Swaps in a minibinder against a Brassicaceae NAC domain-containing protein

The binder covered a largely nonpolar face of a helix near the N-terminus of its target, a NAC domain-containing protein from Brassicaceae, along with neighbouring loops.

Target sequence: MMKSRRDQSIEDAIVANYLKMMIDNVIVWPRHFLRSQDVYCKNPWTLFVTRDPMVLQAGGYFFVNRSVNSGKTDGCEYGCWRIIGRDKVIKSVTTGKILGLKKVYKFCKTEEPRSFIKFVEMEKRRARDKRIWAMEEYRFASAWKQDYVICKIRLLDPQPFEYMLSHHIRGYYK

Starting binder, 71 residues: MTPFERLVRELKKANPGKSSEEIALDLARLFERAADSKDPRAILDLIHRLIRRGSSVEDIEDEVDRAARRQ

The two are predicted to dock like this:
């Protein structure tokens, strides 16, 4: 489901405030809402027990301590998360003050066929499955020594991915 | 459906005259109120309980304000 630019900003603010409360050790997470799990060292498809497209498109939220993870440059066994665009500033819905920052990542598989023959096979696979693992990483601005983040991870078709990305970067497609 | 979309849907049931965007904005304000309170855990738990109970936004805001003032 595609969201308006305003709806995305509202959700971003909710997540940032939830993160603040998590960092302050003042909330107990409902299990259906957020899972404590390191996501940077795992292939994203292993984070979900189902392959139901609706569940994967809705995705999951993860509370992560980045300080124990050199993560995004080394990635995991089958690829790495690559940052796309610049940080988006998350603002309070009541005051407009900065709450935090959001980054968008795309999971890029490491197997790049540089050889002649494997290129054809890879193009056939790309034609069959164009879905993209995306991560939105939320960081609270005033916790500069705190490396805890919330990561929203989803498997998106190309159109929803491009839509999400356009609202993140700067609204080229208003 | 995401957890946030579920909360919006639940809150919208008790507030049929409001759009999903208005409900989402109300929810964002409630979460900010919790995050800024002296005991955010108590306020957040109260919000979740009242949403589950089917309370209107106005009732939730009133209860949250009373609880926050007692802190």
């Amino acid at each position: 489901m595609m969201k308006s630019r305003r709806d995305q900003s509202i959700e971003d603010a909710i997540v940032a405030n939830y993160l603040k409360m998590m960092i302050d050790n003042v909330i107990v997470w409902p299990r259906h809402f957020l899972r404590s799990q390191d996501v940077y060292c795992k292939n994203p498809w292993t984070l979900f027990v189902t392959r139901d497209p609706m569940v994967l498109q809705a995705g999951g939220y993860f509370f992560v301590n980045r300080s124990v993870n050199s993560g995004k440059t080394d990635g995991c066994e089958y690829g790495c998360w690559r940052i796309i665009g610049r940080d988006k500033v998350i603002k309070s819905v009541t005051t407009g003050k900065i709450l935090g920052l959001k980054k968008v990542y795309k999971f890029c598989k490491t197997e790049e066929p540089r050889s002649f023959i494997k290129f054809v096979e890879m193009e056939k696979r790309r034609a069959r499955d164009k879905r993209i693992w995306a991560m939105e990483e939320y960081r609270f601005a005033s916790a500069w020594k705190q490396d805890y983040v919330i990561c929203k991870i989803r498997l998106l078709d190309p159109q929803p991915f491009e839509y999400m990305l356009s609202h993140h970067i700067r609204g080229y497609y208003k | 459906m995401t957890p946030f979309e579920r909360l919006v849907r639940e809150l919208k049931k008790a507030n049929p005259g409001k759009s999903s965007e208005e409900i989402a904005l109300d929810l964002a304000r409630l979460f900010e109120r919790a995050a800024d309170s002296k005991d955010p855990r108590a306020i957040l738990d109260l919000i979740h309980r009242l949403i589950r109970r089917g309370s209107s936004v106005e009732d939730i805001e009133d209860e949250v304000d009373r609880a926050a003032r007692r802190q």

The target's I10, I14, Y18 and M21 lined this face, with R6 and D7 at one end and the S92–T94 loop alongside. All structures and outcomes here came from computer prediction, not from experiments. Each mutant was made from and compared with the parent sequence, the best binder up to that point.

Mutant 1. L25V/A28L/A34M was predicted to be very harmful. In the binder's second helix, L25 had rested on target I10 and V93, A28 on target I14 and V93, and A34 had only grazed target M21. The mutant had no reliable placement. Leucine may have crowded the space that suited alanine, but the swaps were not tested separately.

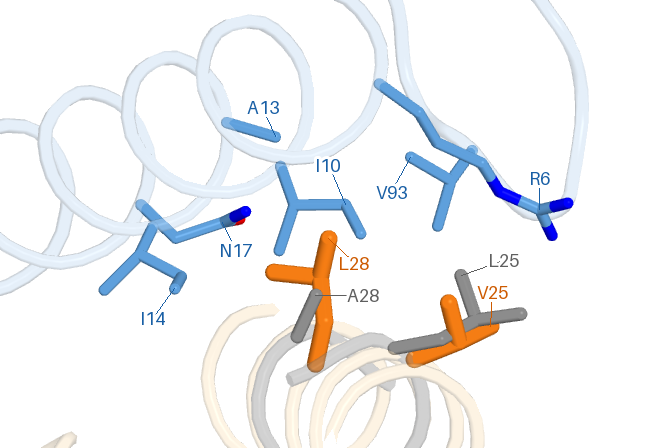
Binder swaps A28L and L25V near target I10, I14 and V93, with old side chains gray, new ones orange and target residues blue. Each close-up shows one of several predicted models, with close polar atoms joined by dashes; the text goes by what most predictions agree on, which may be fewer bonds.

Mutant 2. L44A was expected to hurt. From the binder's third helix, leucine had reached target Y18, M21 and I27. Alanine was probably too short to cover this hydrophobic patch, and the binder could no longer be positioned with confidence.

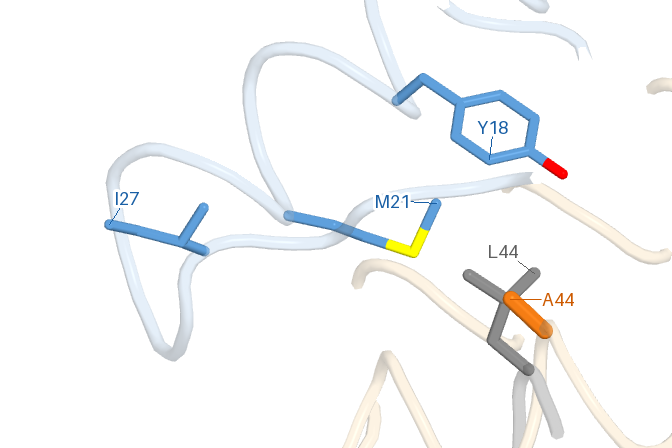
Binder swap L44A with target Y18, M21 and I27.

Mutant 3. E21T/R29K was predicted to be helpful and became the parent sequence. Binder E21 had formed a salt bridge with target R6 but sat close to the like charge of target D7. Threonine kept contact with R6 and hydrogen-bonded to D7, while binder K29 lay against target T94 as arginine had. Relief of repulsion was a plausible reason for the gain, though neither swap was isolated.

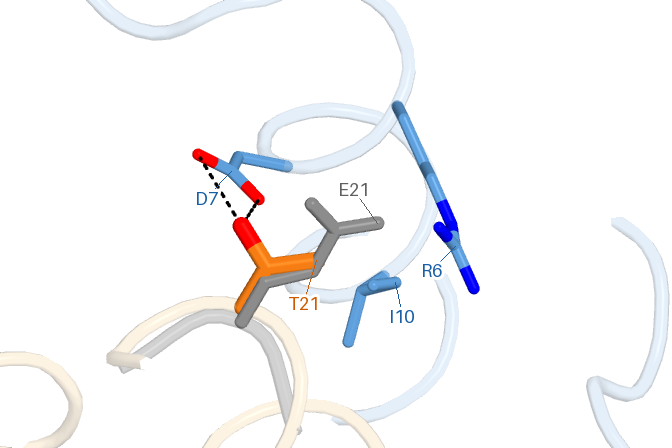
Binder swap E21T with target R6, D7 and I10.

Mutant 4. E32I/L44Q was expected to hurt badly. Binder E32, in the second helix, had touched target N17 and hydrogen-bonded to target S92 and T94, which an isoleucine side chain could not do. Glutamine meanwhile put a polar group where leucine had met target Y18 and M21. Either change could explain why no dependable complex emerged.

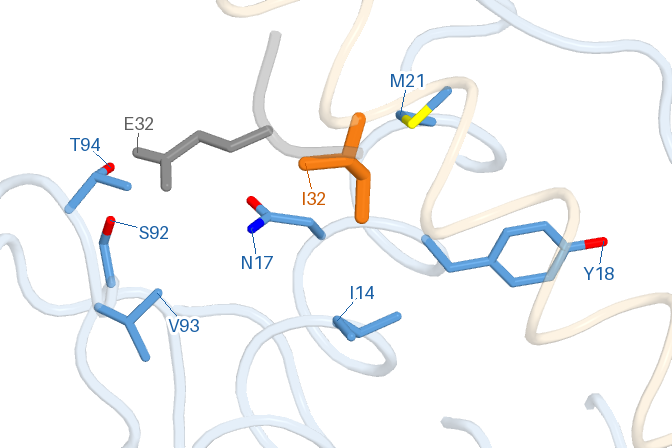
Binder swap E32I with target N17, S92, V93 and T94.

Mutant 5. E32L/P40V was predicted to be strongly harmful, leaving the binding mode uncertain. Leucine had no way to accept hydrogen bonds from target S92 and T94. Valine replaced a proline in the binder's third helix that had nestled against target M21 and V26, so the blame could not be divided.

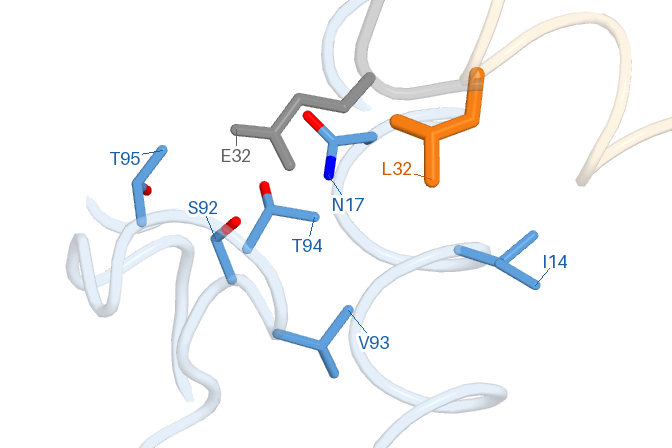
Binder swap E32L with target N17, S92 and T94.

Mutant 6. P3L/E32S was expected to hurt a great deal. Serine, polar but short, only brushed target N17, S92 and T94. In the binder's first helix, L3 kept proline's contact with target H32 but traded Y61 for Y18, and binder F4 lost target V15, Y18 and Y61. Separate parts of the interface thus loosened together.

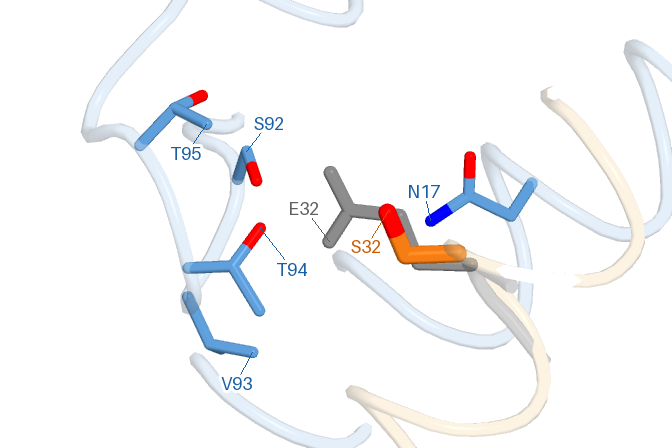
Binder swap E32S with target N17, S92 and T94.

Mutant 7. E5D/T21D/L27A was predicted to be harmful. Binder position 5 lost its salt bridge to target K3, position 21 its hydrogen bond to target D7, and position 27 its contact with target I14. The binder shifted, its N-terminal end leaving target Y61 for Y18. Aspartate at 21 may have revived the repulsion with D7, though the other swaps could also have contributed.

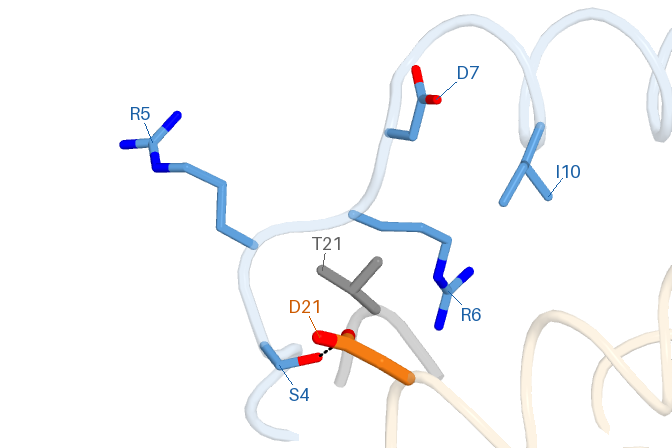
Binder swap T21D with target R6, D7 and I10.

Mutant 8. A34Q was expected to hurt. Glutamine, in the binder's second helix, made fuller contact with target M21 than alanine had, and binder E32 gained hydrogen bonds to the backbone of target V93 and T94. However, binder F4 came away from target V15, Y18 and Y61. That loss may have outweighed the gains, although the contacts did not show why it occurred.

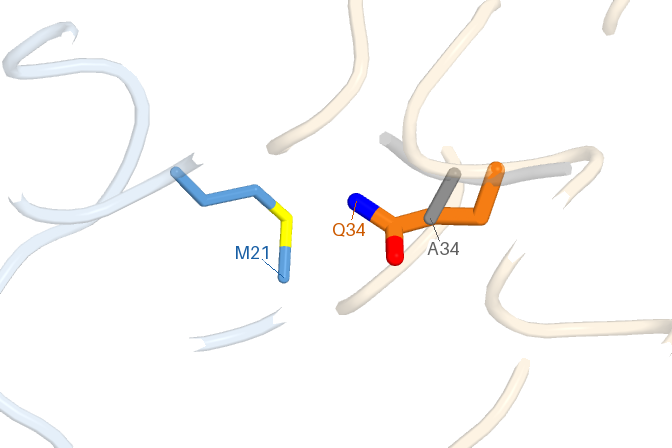
Binder swap A34Q with target M21.

Mutant 9. L44S was predicted to be harmful. Serine scarcely reached target Y18 and M21, which leucine had covered, and binder L27 and F31 lost touch with target I14. Together with the alanine result, this suggested that position 44 needed nonpolar bulk.

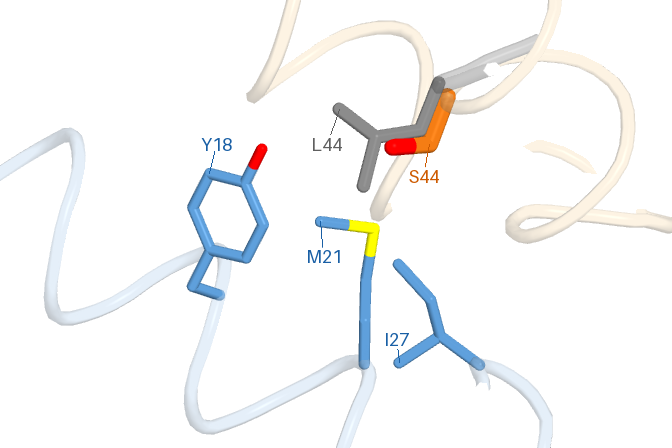
Binder swap L44S with target Y18, M21 and I27.

Mutant 10. E32D was expected to hurt severely. Aspartate kept the charge and still hydrogen-bonded to target S92 and T94, adding bonds to target N17 and the T94 backbone. Yet binder A35 lost its contact with N17 and its backbone hydrogen bond to target K20. The shorter side chain may have reached its partners only by pulling the helix out of position.

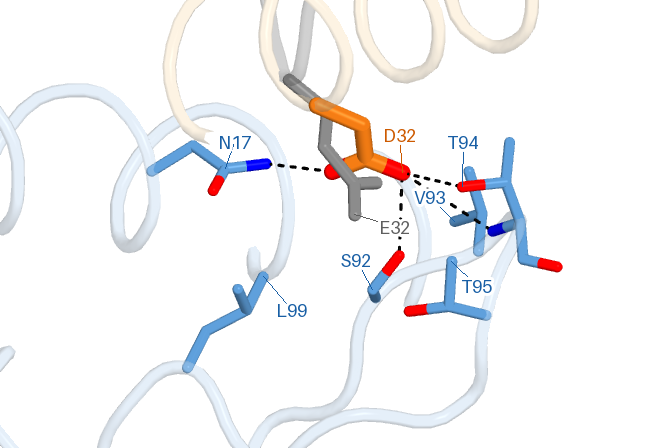
Binder swap E32D with target N17, S92 and T94.

Mutant 11. P3Y/F31M/E32K was predicted to be very harmful. Lysine reversed the charge at binder position 32 and made only glancing contact with the target's S92–T94 loop. Methionine lost phenylalanine's firm seat on target I14 and Y18, while tyrosine at position 3 exchanged target Y61 for Y18. Losing glutamate was a likely cause, but not a proven one.

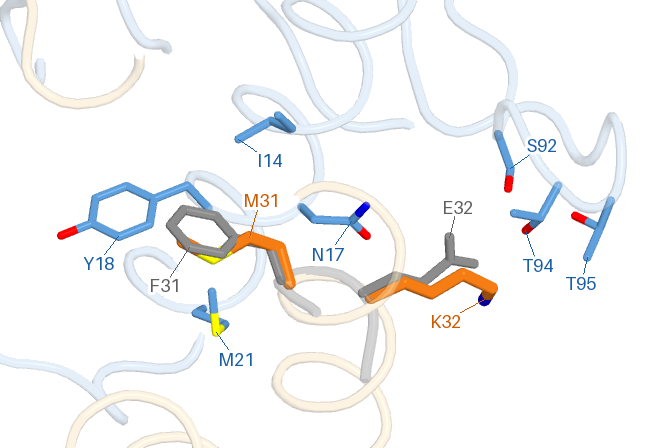
Binder swaps E32K and F31M with target I14, Y18, S92 and T94.

Mutant 12. E32T was expected to hurt greatly, and no trustworthy placement was found. Threonine offered a hydroxyl but lacked glutamate's length and charge. As a lone swap, it suggested that polarity was not enough to engage target S92 and T94.

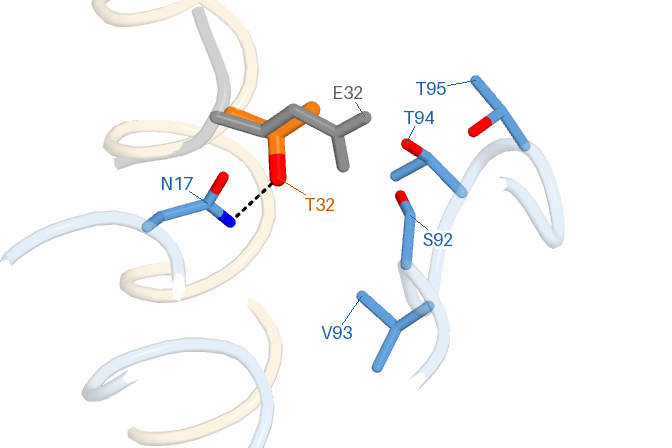
Binder swap E32T with target N17, S92 and T94.

Mutant 13. T2S/E5K/D39N was predicted to be helpful and was carried forward as the parent sequence. At the binder's N-terminus, serine touched target Y61 more lightly than threonine had. Lysine gave up the salt bridge to target K3 but also removed a like-charge pairing with target E11. Binder loop position 39 had no lasting target contact before or after, and binder L25 regained target I10. These changes offered no clear explanation for the gain.

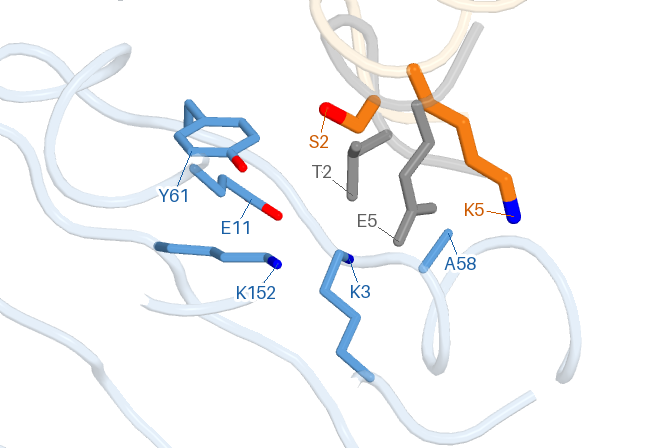
Binder swaps T2S and E5K with target K3, E11 and Y61.

Mutant 14. F31V was expected to help and gave the next parent sequence. Phenylalanine, in the binder's second helix, had touched target I14 and Y18, whereas valine kept only Y18. Binder P3 also picked up target F33. The smaller hydrophobic side chain may have let the binder settle more comfortably, although the contacts alone did not establish this.

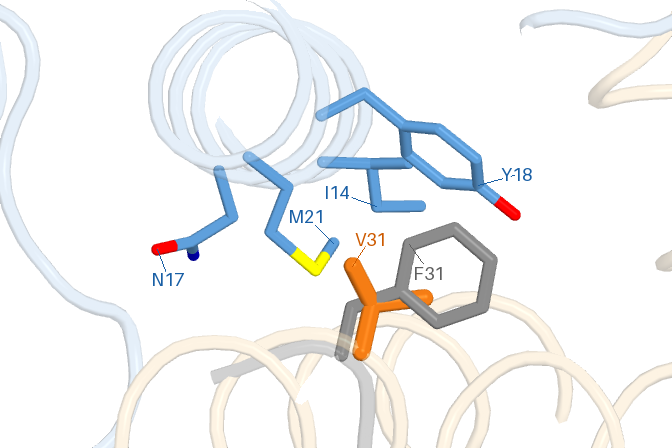
Binder swap F31V with target I14, N17, Y18 and M21.

Mutant 15. L25H/E32R was predicted to be highly harmful. Histidine kept leucine's contact with target V93 but lost I10. Arginine hydrogen-bonded to target S92 while giving up T94 and N17, and binder A35 lost its backbone bond to target K20. A long, positive side chain appeared a poor substitute for glutamate, with the histidine a possible further cost.

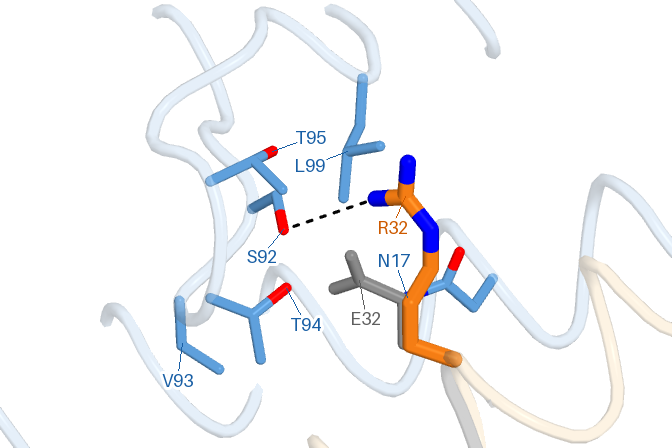
Binder swap E32R with target N17, S92 and T94.

Mutant 16. L25N/E32R was expected to hurt heavily, with no convincing complex predicted. Asparagine put a polar amide where leucine had joined target I10 and V93, and arginine again displaced the glutamate that bonded to target S92 and T94. The cost of asparagine alone remained unknown.

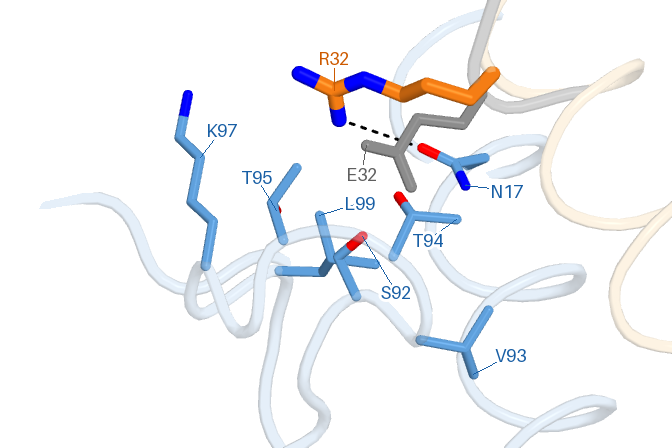
Binder swap E32R with target S92, T94 and K97.

Mutant 17. K5E/R9A/E58D was predicted to be harmless but no improvement, so the parent sequence stayed. Binder K5 had been near the like charge of target K3. Glutamate restored that salt bridge but again approached target E11, and the effects may have cancelled. Binder positions 9 and 58 stayed clear of the target, while binder D36 gained a salt bridge to target K20.

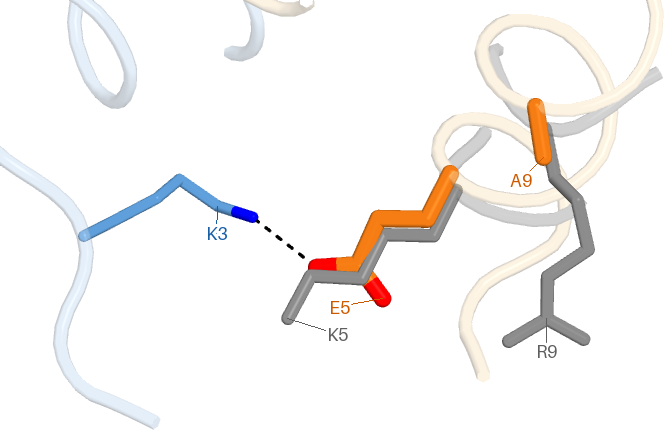
Binder swaps K5E and R9A with target K3.

The best design overall was mutant 14, carrying T2S/E5K/E21T/R29K/F31V/D39N. It was predicted to be far better than the start, with a confidently modelled interface.

Final binder: MSPFKRLVRELKKANPGKSSTEIALDLAKLVERAADSKNPRAILDLIHRLIRRGSSVEDIEDEVDRAARRQ

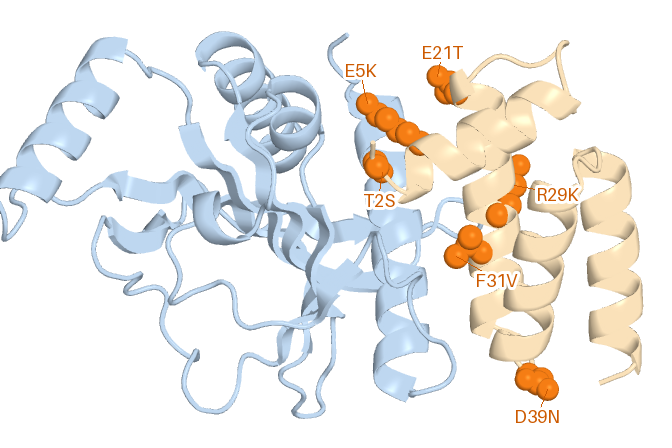
The final complex, with the target pale blue, the binder pale orange and side chains that differ from the start as orange spheres.

The predictions favored glutamate at binder position 32 most clearly, hydrogen-bonded to target S92 and T94. Every mutant that replaced it fared far worse, even with aspartate. They also favored leucine over small side chains at 44, against target Y18, M21 and I27, and valine over phenylalanine at 31, beside target Y18.

The rest of the modelled hydrophobic interface came from binder P3 and F4 near target Y61, L25, L27 and A28 over target I10, I14 and V93, and P40 on target M21 and V26, though none was tested alone. Binder A35 and H48 hydrogen-bonded to target K20 and Y18, respectively. Neutral threonine appeared to suit position 21, next to target D7, while position 5 seemed to tolerate either charge. The predictions argued against an acid at 21, glutamine in place of alanine at 34, and swaps that added local contacts while dislodging binder F4 or A35.